Fitting a minibinder to a cyanobacterial barnase inhibitor

An acidic protein surface poses a chemical problem: its carboxylates are comfortable in water, and a binder that covers them has to replace that water with suitable partners. The site considered here, on a barnase inhibitor from Cyanophyceae, mixes aspartates and glutamates with aromatic and aliphatic side chains, mostly on helices. All structures and binding outcomes described here are computed predictions, and none comes from an experiment.

The target sequence is: MDHLTAVLKGERRADLYKLETSISTDALTALSQEYNTRLFYLDGKTITNKAGFLDAIADAMAFPRYFGQNWDALEDCLTDLDWLNGDRFILLYEEPEAFAQGEPSEWLVALDILRSAVDYWRAKNRPLSVLFKGNSTDLVGLESI

The starting binder, 69 residues long, is: SILDEVRRIFAELRRLAAEGKLDYETLSATIRAVREAVKAKRPEMSPEAYEESFEVLDEMLKLRVELAQ

Backbone model:
Amino acid sequence: MDHLTAVLKGERRADLYKLETSISTDALTALSQEYNTRLFYLDGKTITNKAGFLDAIADAMAFPRYFGQNWDALEDCLTDLDWLNGDRFILLYEEPEAFAQGEPSEWLVALDILRSAVDYWRAKNRPLSVLFKGNSTDLVGLESI
Amino acid sequence: SILDEVRRIFAELRRLAAEGKLDYETLSATIRAVREAVKAKRPEMSPEAYEESFEVLDEMLKLRVELAQ
């Protein structure tokens, strides 16, 4: 809880994390709003491939209509965010294993782009973090919060 | 053509990667520069060449995944 709260307040490094704190999505949304943090949600149970992931994240983050539905367009949008209000962002990705197992090579590209976007914003006073929730062995090396 | 230039850049990036002379940050900067150049040249490109250019950019991202390993 202390580490999670610190991320939501902008007091802990923006990064990719495994979310292991016991908290409902509704409670996390309310807590994020309390700290002026925009939370976006991916329900990963039905996201099994590249196309499904691109559709879901574009919908969740309200990507512009010109979004090209490819990996490069994803990185472009995630490092732009001009259409969004707010100064701190959380992407909550629940159950990423469906994608990671469904298309492992494409999953690695998605993960690389998410990390690239998090790194991009860390130095620009608009931090973006990604929280992965659910059982997944594919997130080796990520810090738990 | 713009597409030919994008393909030539990718071929050089693969050569540098194979020689151990390409790092993740340099590749990331190159991808961003190529993306911006293709976007700026869109009015001069056929829809097909524009889309194929982004397919090459996707391959550059896959190369970046390899460097991260």

The binder faces the target with its second and third helices. Each step makes a substitution in the parent, meaning the best design so far, and is compared with it.

The first step, Arg35Tyr, greatly reduces predicted binding. In the parent, this arginine on the binder's second helix forms salt bridges with the target's Asp72 and Glu75 and lies against Asp76. With tyrosine, the model finds no reliable placement for the binder. A neutral ring is probably a poor replacement for a positive charge among these acids.

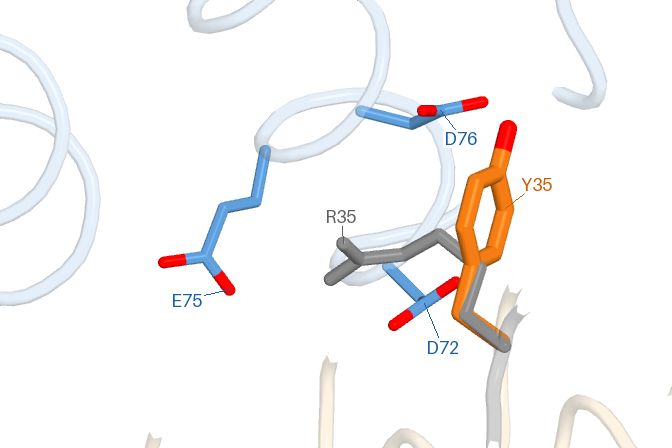
Arg35Tyr, overlaid on the parent's pose near target Asp72, Glu75 and Asp76, with the old side chain gray, the new one orange and target residues blue. These views use one predicted model apiece and draw its polar contacts as dashes; the text follows the consensus of the predictions, so the two can differ.

Arg32Gly, on the same helix, leaves predicted binding essentially unchanged. The arginine hydrogen-bonds to the target's Thr79 and rests on Tyr120, whereas glycine makes no lasting contact. Those interactions appear dispensable, and the parent is kept.

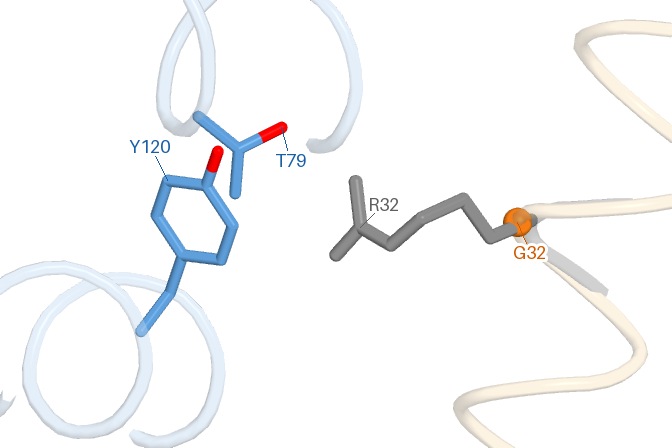
Arg32Gly beside target Thr79 and Tyr120.

With Val65Ile, on the third helix, the design is far less likely to bind, by the model. Valine fits against the target's Leu108, Val109 and Asp112. Isoleucine keeps Val109 and Asp112 but loses Leu108, and the binder's Lys62 loses its salt bridge to target Glu106. Even one extra methylene may be enough to disturb this fit.

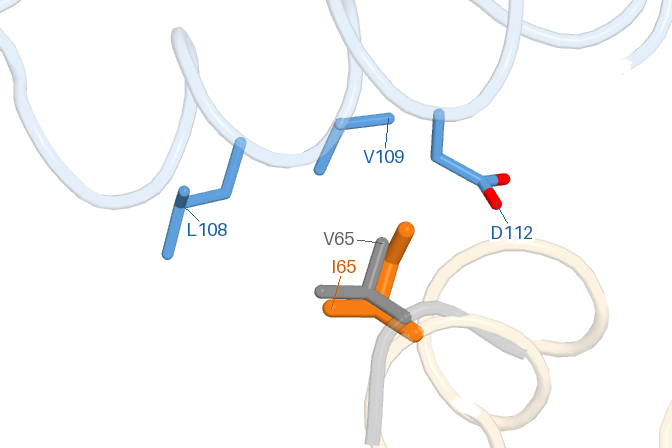
Val65Ile with target Leu108, Val109 and Asp112.

Arg64His sharply lowers predicted binding. From the third helix, the arginine pairs with both Glu75 and Asp112 of the target, while the histidine variant has no dependable pose. Shorter and mostly neutral, histidine is presumably unable to span these carboxylates.

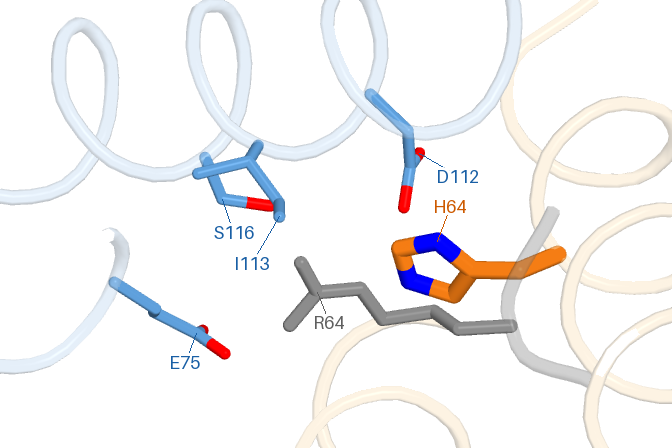
Arg64His near target Glu75, Asp112, Ile113 and Ser116.

Predicted binding also falls steeply with Arg64Asn. Again the complex cannot be modelled with confidence. An amide can donate hydrogen bonds, but it lacks the reach and charge that arginine brings to the target's Glu75 and Asp112.

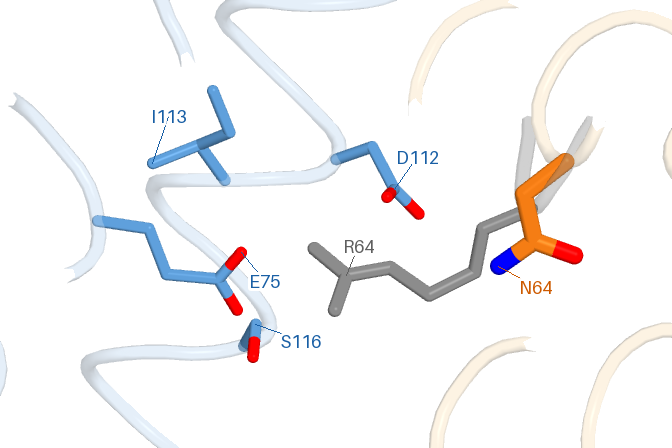
Arg64Asn near target Glu75, Asp112, Ile113 and Ser116.

Leu57His makes no real difference to predicted binding. Leucine, on the third helix, leans on the target's Asp72; histidine does so too and adds a hydrogen bond to it. The binder's Phe54 gains contact with target Asn70, but its Asp58 and Leu61 lose some of their hold on target Trp71 and Asp72. Gains and losses may cancel, and leucine stays.

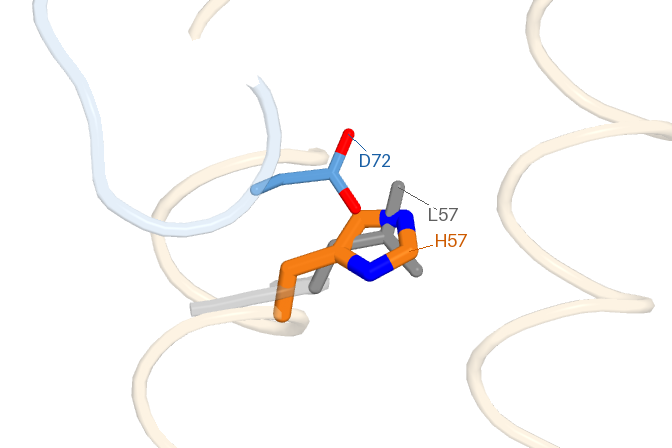
Leu57His next to target Asp72.

Arg32Ile reduces predicted binding. Isoleucine gives up the contacts with target Thr79 and Tyr120, although the binder's Arg35 settles against Glu75. Glycine gave up the same contacts without penalty, so their loss does not explain this result. A branched, greasy side chain may simply suit this spot poorly.

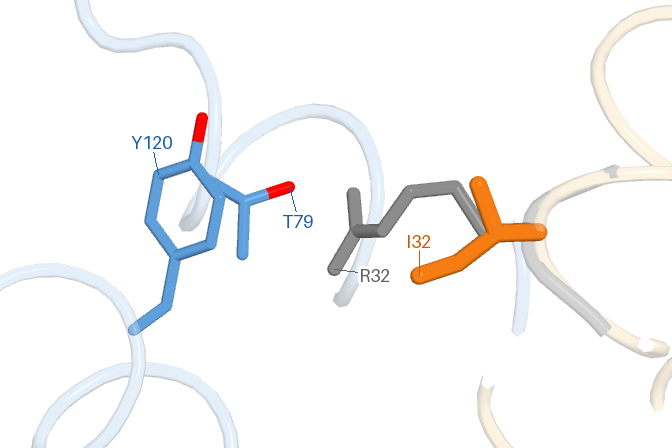
Arg32Ile beside target Thr79 and Tyr120.

Leu61Lys makes the design much less likely to bind in the model. Leucine, in the middle of the third helix's binding face, sits against the target's Trp71 and Asp72. Lysine keeps these contacts, extends to Ile113 and forms salt bridges with Asp72 and Glu75. Elsewhere, the binder's Tyr24 and Arg64 gain some packing, but its Asp58 and Lys62 lose their salt bridges to target Lys50 and Glu106. The longer chain may unsettle the surrounding interface.

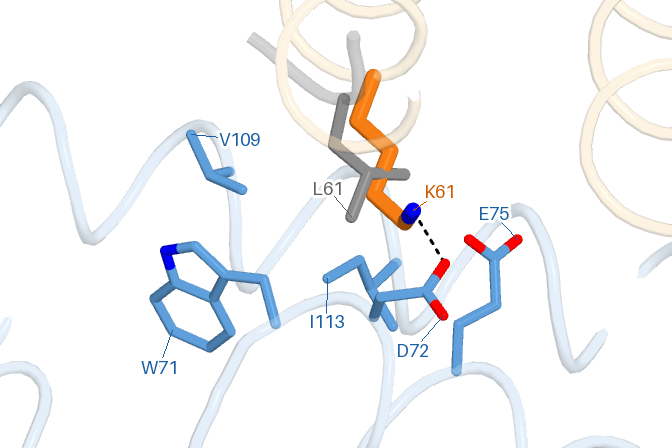
Leu61Lys among target Trp71, Asp72, Glu75, Val109 and Ile113.

Leu61Met brings a large drop in predicted binding as well. Methionine retains the target's Trp71 and Asp72 and adds Glu75 and Ile113, so the contacts alone do not account for the drop. Since methionine is neutral, the trouble at this position seems to involve length or shape.

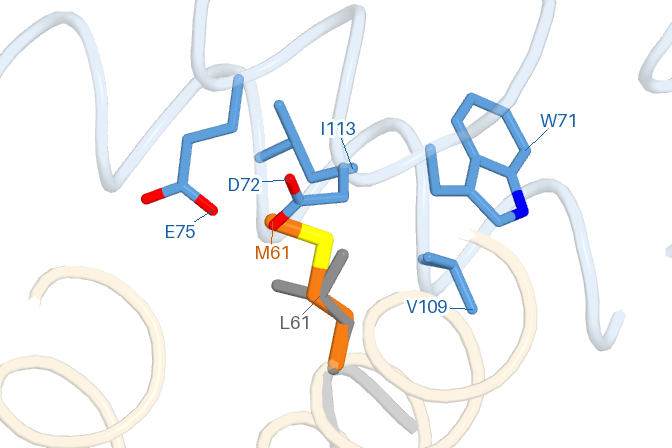
Leu61Met among target Trp71, Asp72, Glu75, Val109 and Ile113.

For Leu61Arg, predicted binding is again greatly reduced. Arginine pairs with the target's Asp72 and Glu75 and touches Ile113, but leaves Trp71. The binder's Arg35 gains a salt bridge to target Asp76, while its Tyr24, Leu57 and Asp58 each lose a contact. Lysine, methionine and arginine all stretch to Ile113, suggesting that compact leucine fits where longer chains intrude.

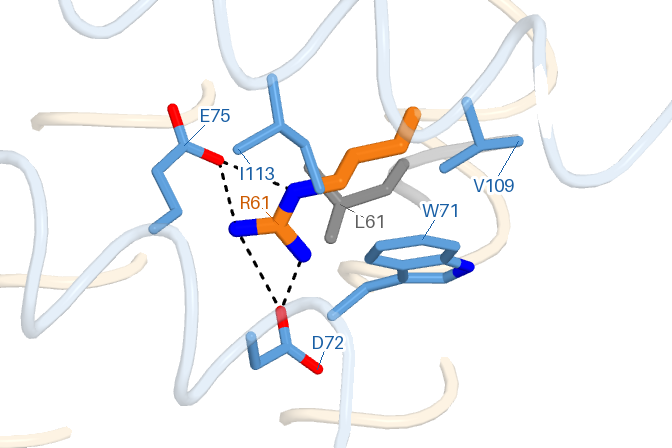
Leu61Arg among target Trp71, Asp72, Glu75, Val109 and Ile113.

Lys62Tyr improves predicted binding. On the third helix, lysine offers just a salt bridge to the target's Glu106. Tyrosine hydrogen-bonds to Glu106 and Trp71 and lays its ring against both of them and Val109. The binder's Arg35 and Lys39 also nestle against target Glu75 and Asp76, respectively, though its Asp58 loses the salt bridge to Lys50. A ring with a polar tip plausibly suits this partly hydrophobic, partly polar patch. The variant becomes the parent.

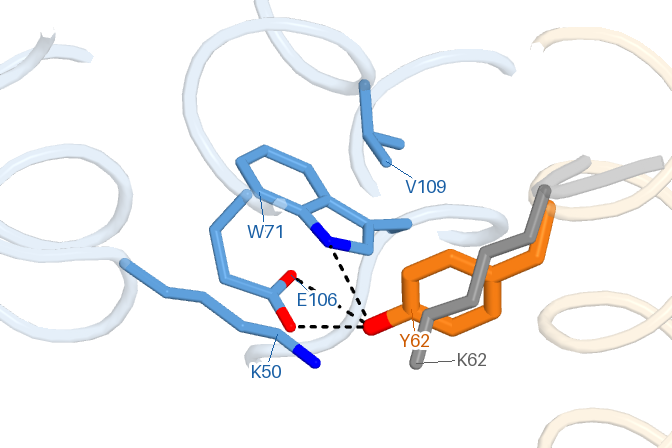
Lys62Tyr with target Lys50, Trp71, Glu106 and Val109.

After Lys41Ala, predicted binding is about the same. Neither side chain at this second-helix position makes steady contact with the target, so the charge probably contributes little. The substitution is not carried forward.

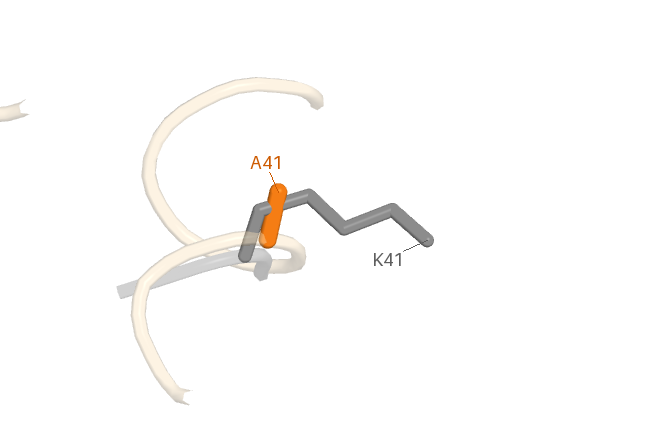
Lys41Ala, with no target residue close enough to be drawn.

Arg32Lys has little effect on predicted binding. In the current parent, arginine rests on the target's Tyr120, which lysine only grazes. The binder's Asp58 regains its salt bridge to target Lys50, and Arg35 eases away from Glu75. As with glycine, contact with Tyr120 seems to matter little, and the parent stands.

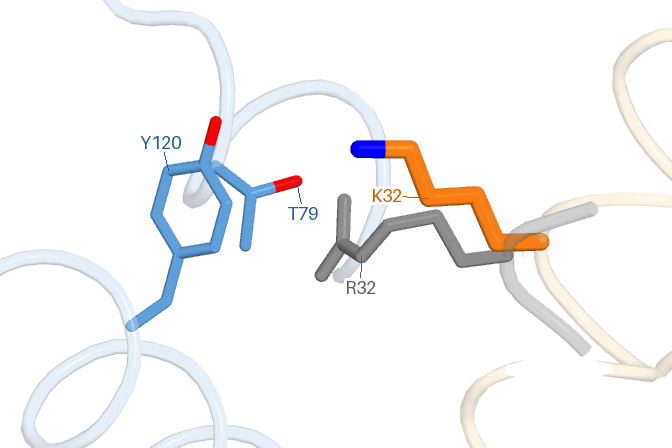
Arg32Lys beside target Thr79 and Tyr120.

Arg64Glu leaves the design far less likely to bind, according to the model, which cannot settle on a pose. A carboxylate now replaces the positive group between the target's Glu75 and Asp112, likely turning attraction into repulsion.

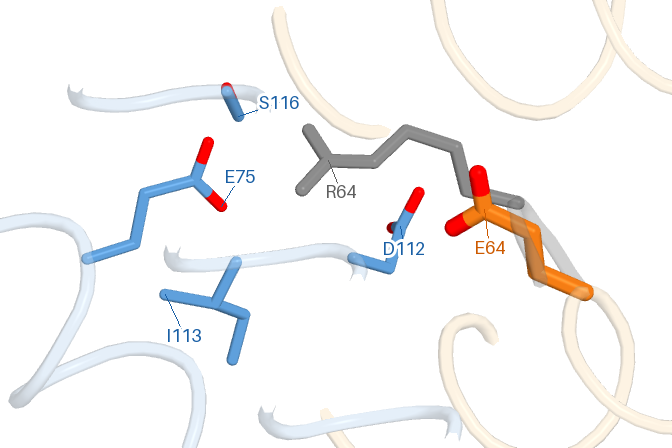
Arg64Glu near target Glu75, Asp112, Ile113 and Ser116.

Predicted binding is reduced by Arg35His. Histidine hydrogen-bonds to the target's Asp72 and lies against it and Asp76, but the salt bridges to Asp72 and Glu75 are gone. The binder's Lys39 packs less well and Tyr62 loses its hydrogen bond to target Trp71, although Asp58 again pairs with Lys50. Together with the tyrosine result, this suggests that position 35 needs arginine's charge and reach.

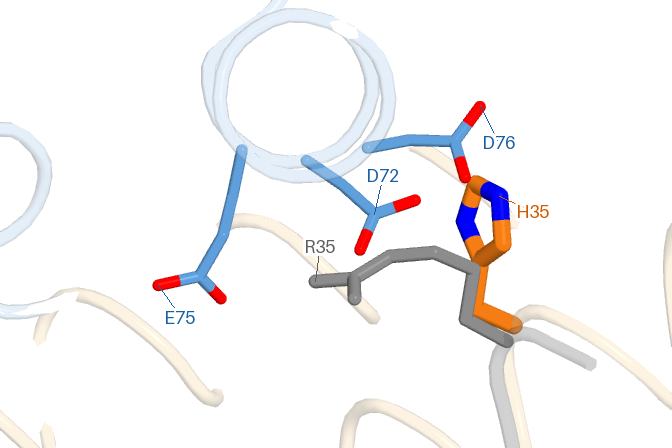
Arg35His with target Asp72, Glu75 and Asp76.

Arg64Lys cuts predicted binding severely. Lysine preserves the salt bridges to the target's Glu75 and Asp112 and adds a hydrogen bond to Ser116. However, the binder's Asp58 comes off target Trp71 and lies near the like-charged Asp72. Charge alone is apparently insufficient: the broad, flat guanidinium of arginine may hold a geometry that lysine's amine cannot.

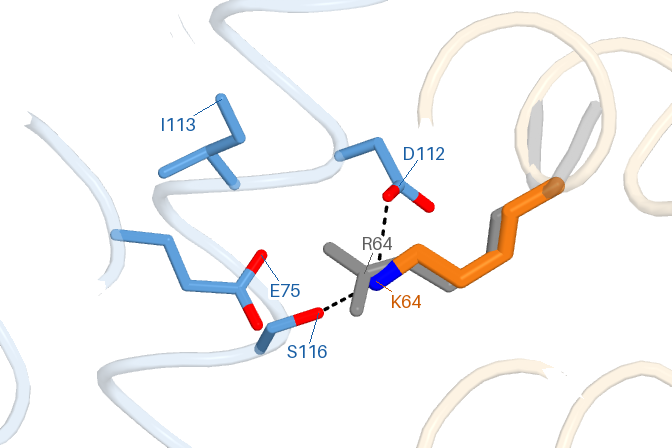
Arg64Lys near target Glu75, Asp112, Ile113 and Ser116.

With Phe54Gly, the design is more likely to bind, by the model. The phenylalanine, on the third helix, presses against the target's Asp72, which glycine scarcely brushes. The binder's Arg35 stops packing against Asp72 but keeps its salt bridge. The contacts offer no clear explanation, though removing a bulky nonpolar ring from beside a carboxylate might relieve crowding or let water back in. This variant is the new parent.

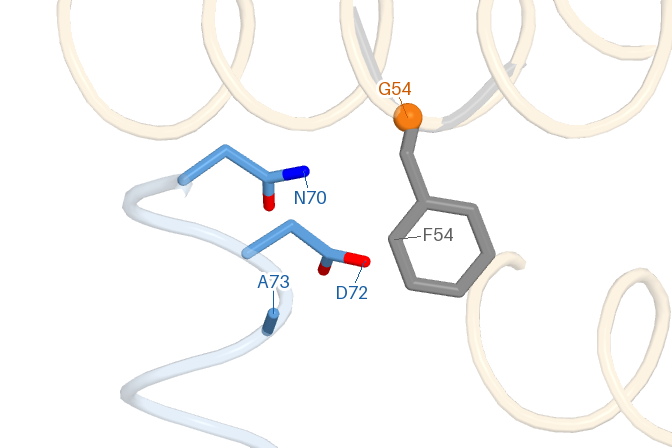
Phe54Gly near target Asn70, Asp72 and Ala73.

Arg64Tyr causes a large loss of predicted binding, and no trustworthy pose emerges. Tyrosine is long and can donate a hydrogen bond, but brings no charge to the target's Glu75 and Asp112. Like the other replacements here, it lacks the guanidinium that this spot seems to require.

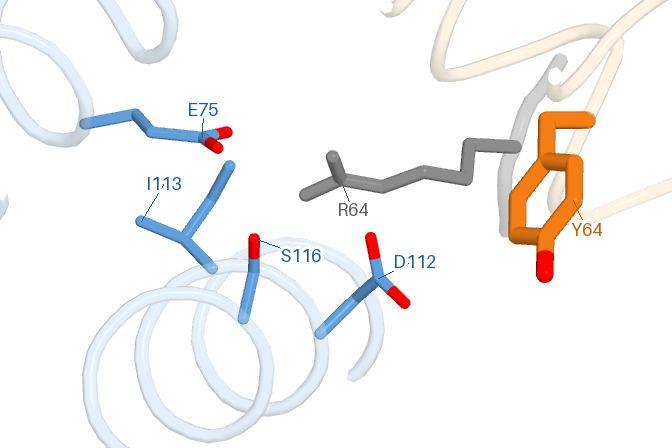
Arg64Tyr near target Glu75, Asp112, Ile113 and Ser116.

Under Arg42Lys, predicted binding holds roughly steady. The arginine, on the second helix, only skims the target's Tyr66, and lysine makes no consistent contact. The position appears peripheral, and the parent is retained.

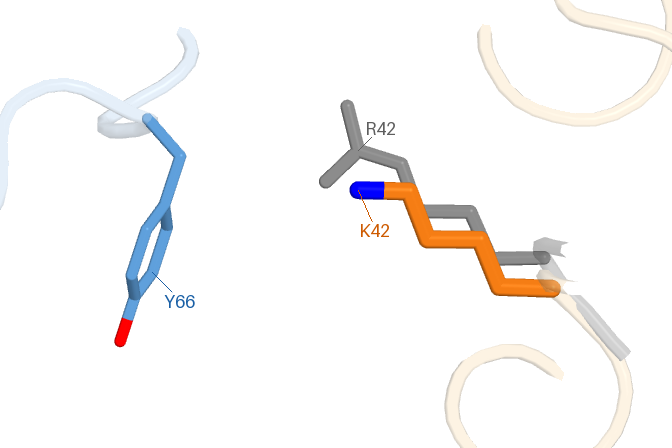
Arg42Lys near target Tyr66.

The best design overall carries Phe54Gly/Lys62Tyr. Its predicted binding is greatly improved over the start, and its interface is modelled with confidence.

Its sequence is: SILDEVRRIFAELRRLAAEGKLDYETLSATIRAVREAVKAKRPEMSPEAYEESGEVLDEMLYLRVELAQ

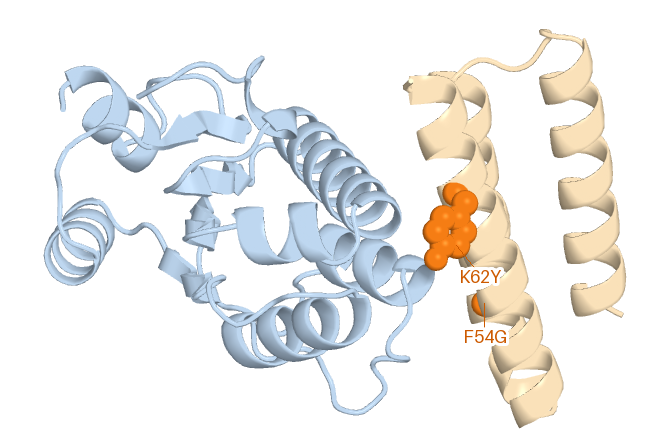
The final complex, with the target pale blue, the binder pale orange and the side chains that differ from the start as orange spheres.

Against this target, the predictions favor arginine at binder positions 35 and 64, the former pairing with the target's Asp72 and Glu75, the latter with Glu75 and Asp112. They favor compact hydrophobic residues nearby: Leu61 against target Trp71 and Asp72, and Val65 against Leu108, Val109 and Asp112. Position 62 does better with tyrosine, which both packs and hydrogen-bonds at target Trp71 and Glu106, and position 54 does better with glycine than phenylalanine. The binder's Tyr24, Lys39 and Asp58 also engage the target, at Asp112, Asp76 and the backbone of Trp71 and Asp72, respectively, but their importance is untested. Positions 32, 41, 42 and 57 tolerate some change. The predictions argue against isoleucine at 32, longer side chains at 61 or 65, and replacing Arg35 or Arg64, the latter even with lysine. Acidic as this surface is, an added salt bridge does not appear to make up for a side chain of the wrong shape.